# Side-chain choices in a minibinder for a CdiI domain protein

The target was a CdiI immunity protein domain-containing protein from Hyphomicrobiales, possibly represented here by a single domain: MGCSLSPELSSLIDAHRVAFETFEATHEDDENFLTASRAEDLARYDVALRTCVSDAEFVGKLRYLLEIERSLWGDPEFLTQFGSIAVAVKEYLDQSATPQ

The starting design was a 73-residue minibinder: SEELEAELEALNKENIPLVIEMLGSGKKGKFKIKNGEDPEKVKKENRKVLDKVDDNFAKIDEVEAKIAAAAAQ

Folding the sequences together gives this model.
Amino acid sequence: MGCSLSPELSSLIDAHRVAFETFEATHEDDENFLTASRAEDLARYDVALRTCVSDAEFVGKLRYLLEIERSLWGDPEFLTQFGSIAVAVKEYLDQSATPQ
Amino acid sequence: SEELEAELEALNKENIPLVIEMLGSGKKGKFKIKNGEDPEKVKKENRKVLDKVDDNFAKIDEVEAKIAAAAAQ
């Protein structure tokens, strides 16, 4: 169900999806290629760093990031760095270690 | 259904340790190929961990679909 994601996280995901689609539509010879690539990268890390309020929301974030990383890198056994996922996990574990 | 929601919650809790295992293959939260390691062997080990994560998401998808179907009735 989509009700696990906060409005704030959903908004960041929507913004990233626009940047992702823009990047994918940009040919590598296009003068805007680097700008589109950087915009996608920044938006992806905005999603990764967004604080989650529940395990269900966090898993929803992980699902999205994994879908995107697979789309960017292809073959799942390919040795690529899952940087945004690693950042998201570290942020969530750090949050859980300091309950208030 | 309460049973399906509980199953979903359990699958979500199980997901986090699996993703941590995936990331831990490279130590320090990154995938790495250490000096002297066979890239194909490391790739094969990473695939086993990725398969566990994919299996968990597939179960989550199935339960979410059942919840959505029940809500549509």

The site on the target combined helical and loop surfaces. The helices supplied hydrophobic residues such as F58, V59, L62, L66, I85 and V89, along with the charged D55, R63 and R70. The loop residues included E77, F78, T80 and F82.

All structures here were computed, and every outcome reflects a prediction for the interface, not a measured affinity. Each mutant carried one substitution in the binder and was compared with the running best. At first that was the starting design, which had no reliable predicted placement on the target.

## Positions along the binder's two helices

L23Y, in helix 1 of the binder, ranked worse than the starting design. Neither version docked convincingly, so there were no dependable contacts to compare. Tyrosine replaces a branched aliphatic side chain with a larger, flat ring carrying a hydroxyl, and the position may have preferred the shape and nonpolar character of leucine.

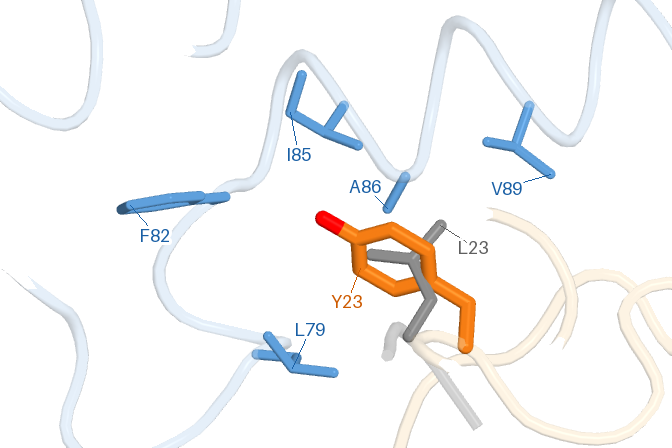
L23Y is shown near target residues F82, I85, A86 and V89, with the old side chain in gray, the new one in orange and the target's residues in blue. These views use one predicted model apiece and draw its polar contacts as dashes; only those that persist from model to model count as bonds in the text.

The mutant F57P, in helix 2, was a poorer predicted binder. Its position on the target was as uncertain as before. Proline lacks the amide hydrogen needed for regular helical hydrogen bonding, so backbone strain was a possible cause, as was the loss of the aromatic ring.

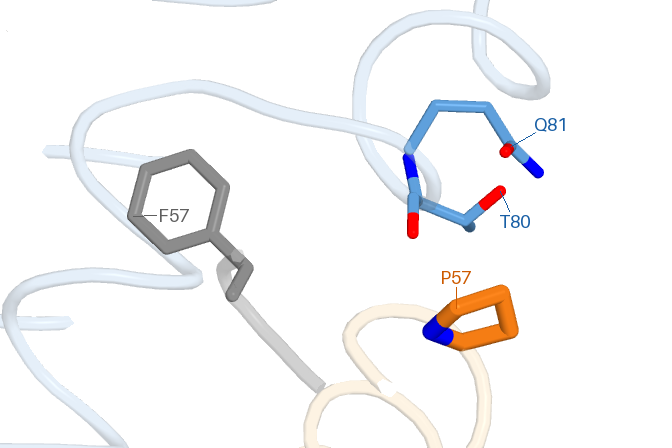
F57P is shown with target residues T80 and Q81, the old binder laid onto the new pose.

E5D, near the start of helix 1, ranked about level with the running best. The substitution kept the negative charge and shortened the side chain by one methylene group. The binder's placement remained unresolved.

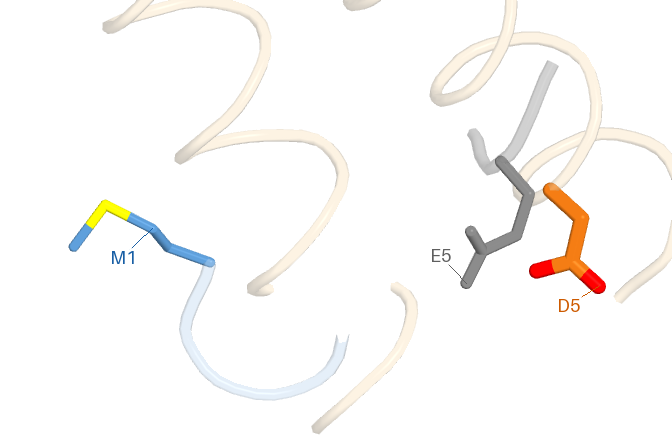
E5D is shown with the target's M1.

V19M, further along helix 1, was expected neither to help nor to hurt. Methionine is longer and more flexible than valine, but both are hydrophobic. The extra reach did not settle the binder onto the target, and valine stayed.

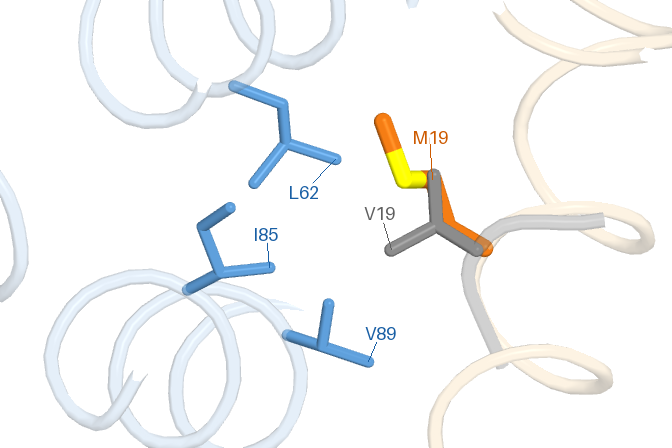
V19M is shown with target residues L62, I85 and V89.

With E5V, the ranking was again essentially unchanged, and no trustworthy interface emerged. This substitution removed the charge altogether. Since glutamate, aspartate and valine all fared alike, position 5 seemed to have little influence in this design.

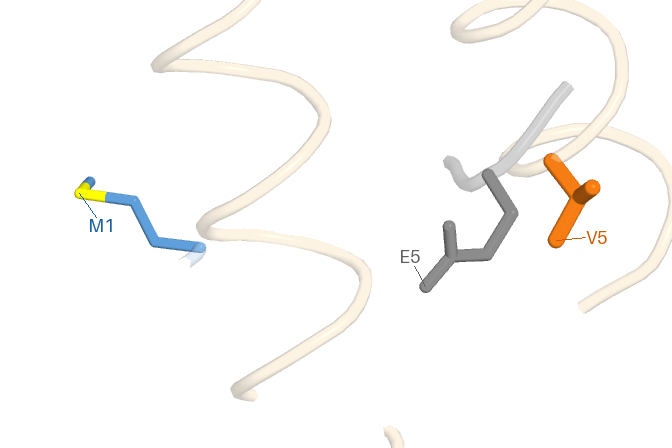
E5V is shown beside the target's M1.

F57R, in helix 2, was expected to hurt. No secure placement was available to show why. Arginine, unlike proline, is comfortable in a helix, so backbone strain could not easily account for both results at this position. Both mutants had lost the phenyl ring, which suggested that a large hydrophobic side chain was useful here.

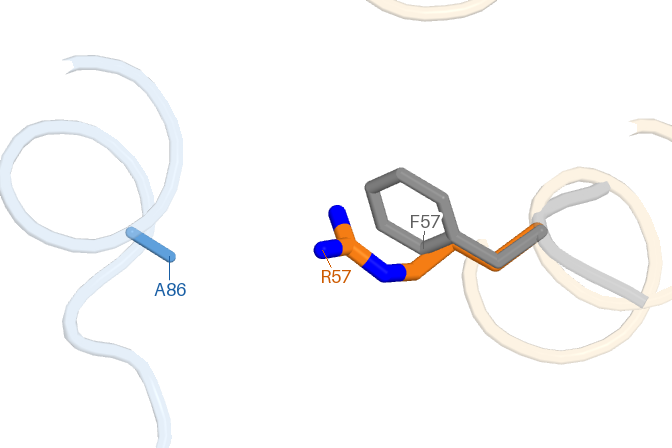
F57R is shown with the target's A86, the old binder laid onto the new pose.

I33L, toward the far end of helix 1, was about as good a predicted binder as the starting design. Isoleucine and leucine are isomers that differ in where the side chain branches. Moving the branch left the docking uncertain, and the substitution was not kept.

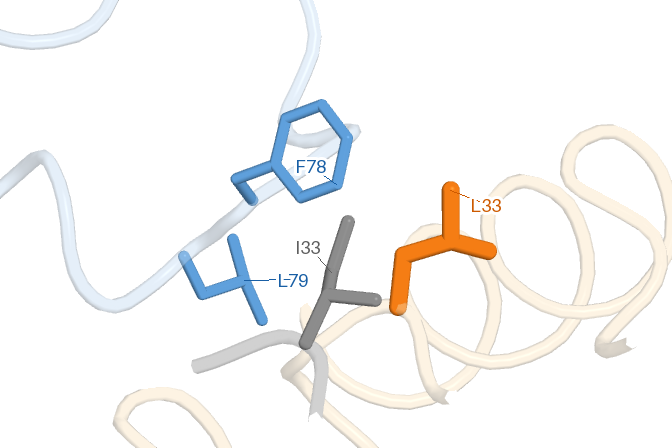
I33L is shown with target residues F78 and L79.

## The middle of helix 1

I16W ranked below the running best. Contacts could not explain this, because neither design had a credible docked structure. The indole ring of tryptophan is much bulkier than isoleucine and may have been hard to accommodate, either within the binder or against the target.

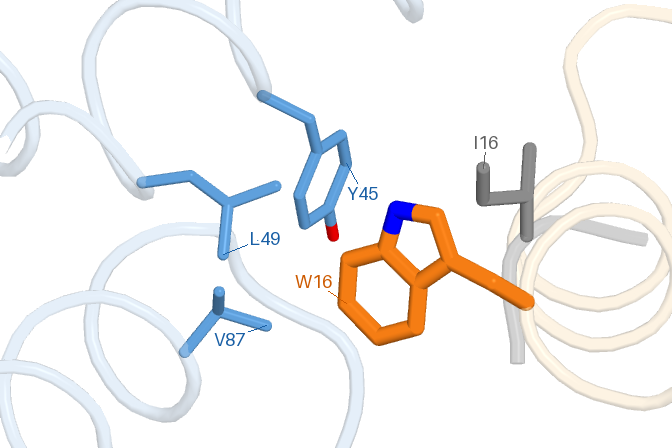
I16W is shown with target residues Y45, L49 and V87, the old binder laid onto the new pose.

L23N gave a poorer predicted binder, still without a defined interface. Asparagine is close to leucine in shape but ends in a polar amide. Position 23 had now fared worse with both a small polar residue and a large polar aromatic one, consistent with a preference for a medium-sized, nonpolar side chain.

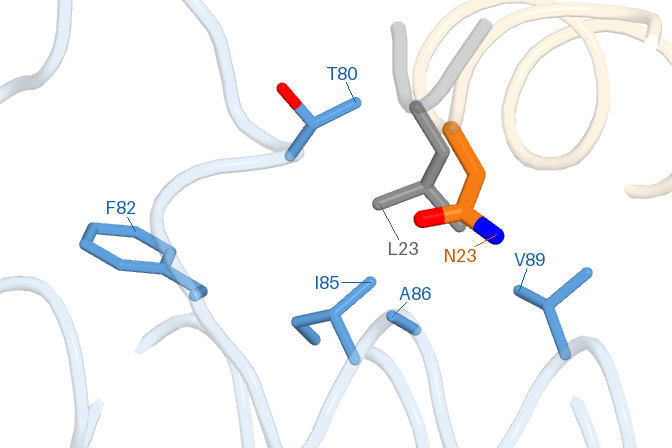
L23N is shown with target residues T80, F82, I85, A86 and V89.

N12Y made little difference to the ranking. Exchanging a small amide for a large ring added surface that could in principle be buried, but the binder still found no consistent position on the target. Asparagine was retained.

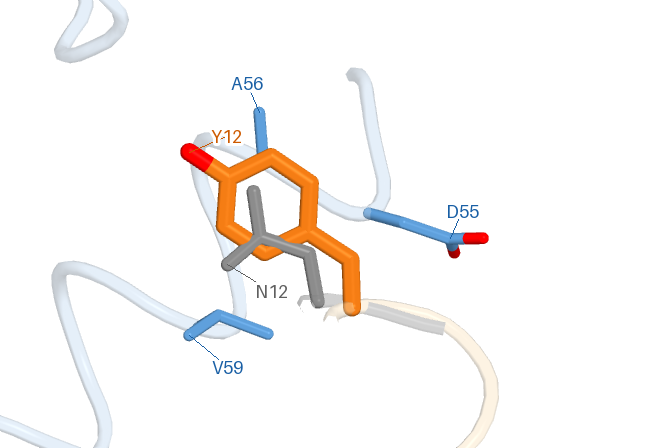
N12Y is shown with target residues D55, A56 and V59.

The substitution M22S was expected to hurt. Both versions lacked a reliable docking arrangement, so any explanation rested on general chemistry. Serine is short, polar and less favorable in a helix than methionine, and the mutant may have lost hydrophobic packing, helix stability or both.

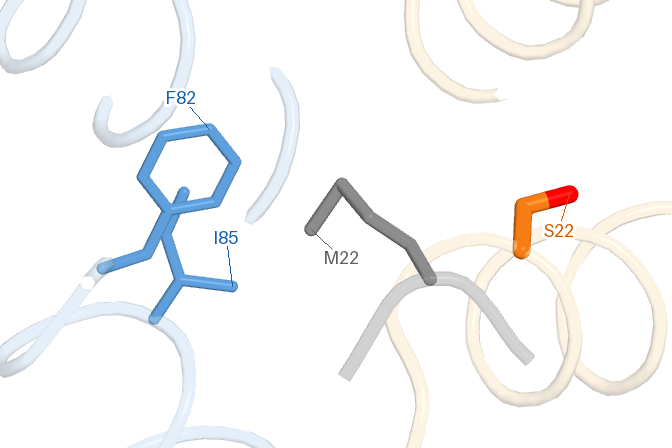
M22S is shown with target residues F82 and I85.

N15Q ranked far better than the starting design. With asparagine, the binder could not be placed with confidence. With glutamine it could, and Q15 rested against the target's V59.

Glutamine keeps the amide of asparagine but carries it one methylene group further out. That probably gave the side chain the reach and nonpolar surface to meet a valine. Glutamine also favors helices more than asparagine does, so it may have steadied helix 1, although the result did not separate these effects. N15Q was carried forward as the running best.

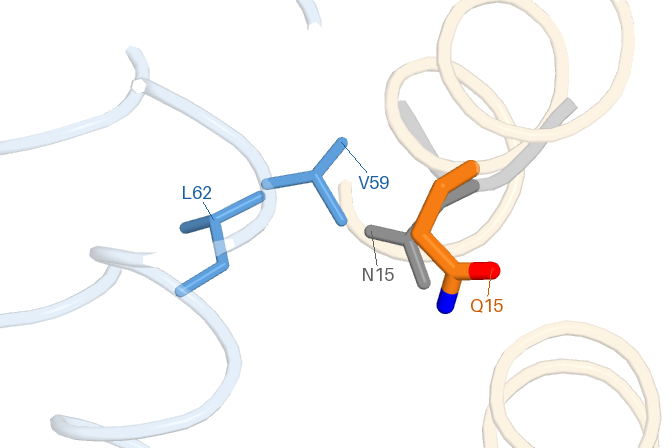
N15Q is shown with target residues V59 and L62.

## The target's loop around F78

Added to the Q15 design, N46F in helix 2 produced a far better predicted binder. N46 had only grazed the target's E77 and L79, whereas F46 packed against the target's F78 and F82. Elsewhere on helix 2, the binder's L50 gained a contact with the target's R70.

A phenyl ring suits such a surface because it can meet other rings face to face or edge to face and shield them from water. A short polar amide offers little of this. The new L50 contact suggested that helix 2 had also settled differently against the target. The design with both N15Q and N46F became the running best.

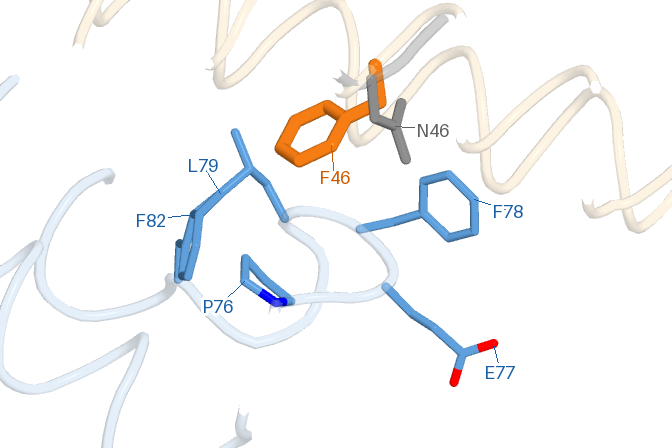
N46F is shown with target residues P76, E77, F78, L79 and F82.

K43F, about a turn earlier in helix 2, ranked far worse than the running best. K43 had lain against the target's F78, but F43 made only a glancing contact with the target's P76. The binder's F46 also lost its contact with F78.

Although lysine is charged at its tip, its flexible hydrocarbon stem can pack along an aromatic ring. The rigid phenylalanine apparently could not take its place and may have disturbed the fit of the neighboring F46. Being near an aromatic target residue was not enough to make a position suitable for a ring, and K43 stayed.

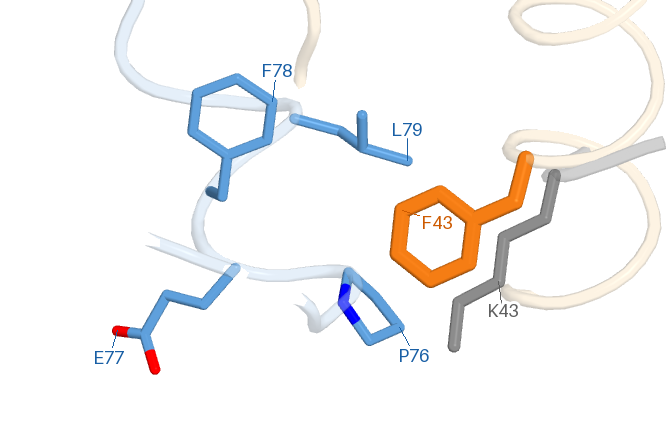
K43F is shown with target residues P76, E77, F78 and L79.

E9K, back in helix 1, was expected to hurt greatly. Neither glutamate nor lysine made a persistent contact with the target at this position. Even so, the binder's F46 lost its packing against the target's F78, while the binder's L50 picked up a contact with the target's P76.

The local contacts did not explain these distant changes. Reversing the charge might have altered electrostatic interactions within the binder or across the complex, but that remained conjecture. E9 was kept.

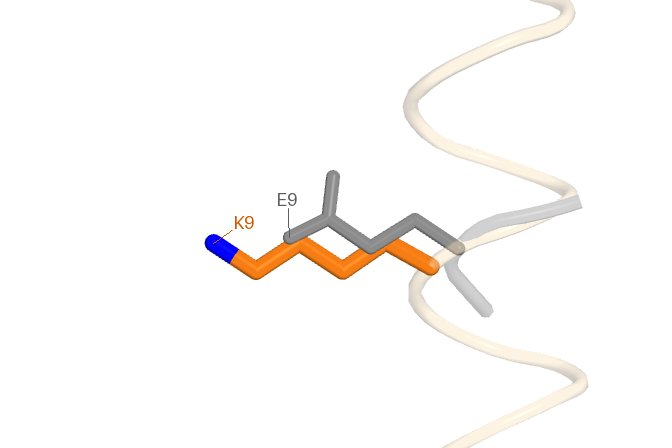
E9K is shown on the binder, with no target residue close enough to be drawn.

F46T, in helix 2, was a poorer predicted binder than the running best. In place of the phenylalanine's contacts with the target's F78 and F82, threonine packed against the target's E77. The binder's L50 also left the target's R70 and met P76 instead.

Threonine was probably too short and too polar to occupy the space between the target's rings. Like asparagine before it, it lay by E77 without engaging F78 or F82, which supported the inference that this position needed a large nonpolar side chain. F46 remained in place.

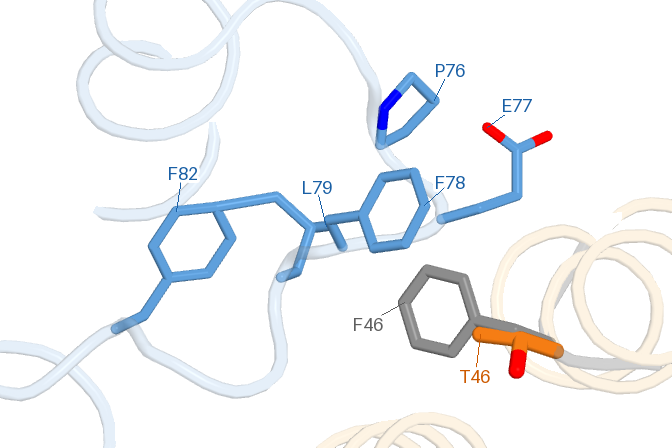
F46T is shown with target residues P76, E77, F78, L79 and F82.

## The whole interface

The best design overall combined N15Q and N46F. It ranked far better than the start and had a confidently predicted interface: SEELEAELEALNKEQIPLVIEMLGSGKKGKFKIKNGEDPEKVKKEFRKVLDKVDDNFAKIDEVEAKIAAAAAQ

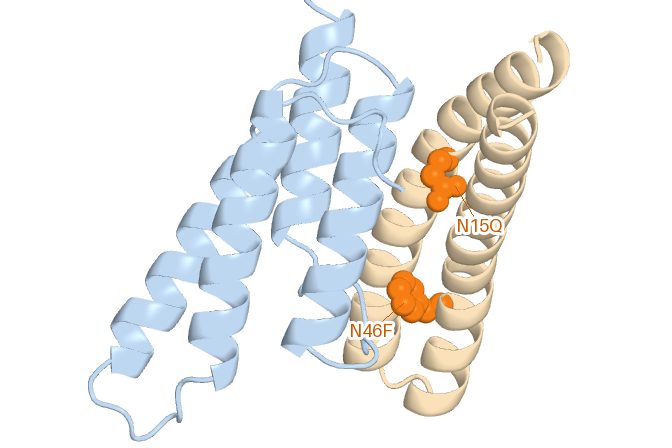
The final complex is shown with the target in pale blue, the binder in pale orange and the side chains that differ from the start as orange spheres.

In this model, helix 1 of the binder ran across the target's hydrophobic helical surface. N12 packed against the target's D55, A56 and V59, and Q15 also met V59. I16 lay against D55, F58 and Y92, V19 against L62, and I20 against V89. Further along, M22 reached the target's L66 and F82, L23 met F82, I85 and A86, and K30 touched T80.

The binder's I33, V42, K43 and F46 gathered around the target's F78, with F46 also reaching F82. Along the rest of helix 2, L50 packed against the target's R70, and F57 against V59 and R63. The binder's D54 and D61 formed salt bridges with the target's R70 and R63, respectively.

In hindsight, this arrangement offered a plausible reading of the early losses at binder positions 16, 22, 23 and 57, since each ended up packed against the target. Those mutants had been compared without reliable docked structures, however, so the link was only an inference.

## What the target wants from a binder

The predictions favored hydrophobic coverage of the target's helical surface together with close packing on its loop residues F78 and F82. The clearest preferences in the binder were glutamine over asparagine at position 15, next to the target's V59, and phenylalanine at position 46, against the two loop rings. They also favored the long, flexible lysine at 43 and, more tentatively, isoleucine at 16, methionine at 22, leucine at 23 and phenylalanine at 57. Acidic residues at 54 and 61 complemented the target's arginines in the model, though no substitution tested them.

The predictions disfavored small polar side chains at binder positions 22, 23 and 46, larger aromatic replacements at 16, 23 and 43, and proline or arginine at 57. They also strongly disfavored lysine in place of glutamate at position 9, even though that residue had no lasting contact with the target.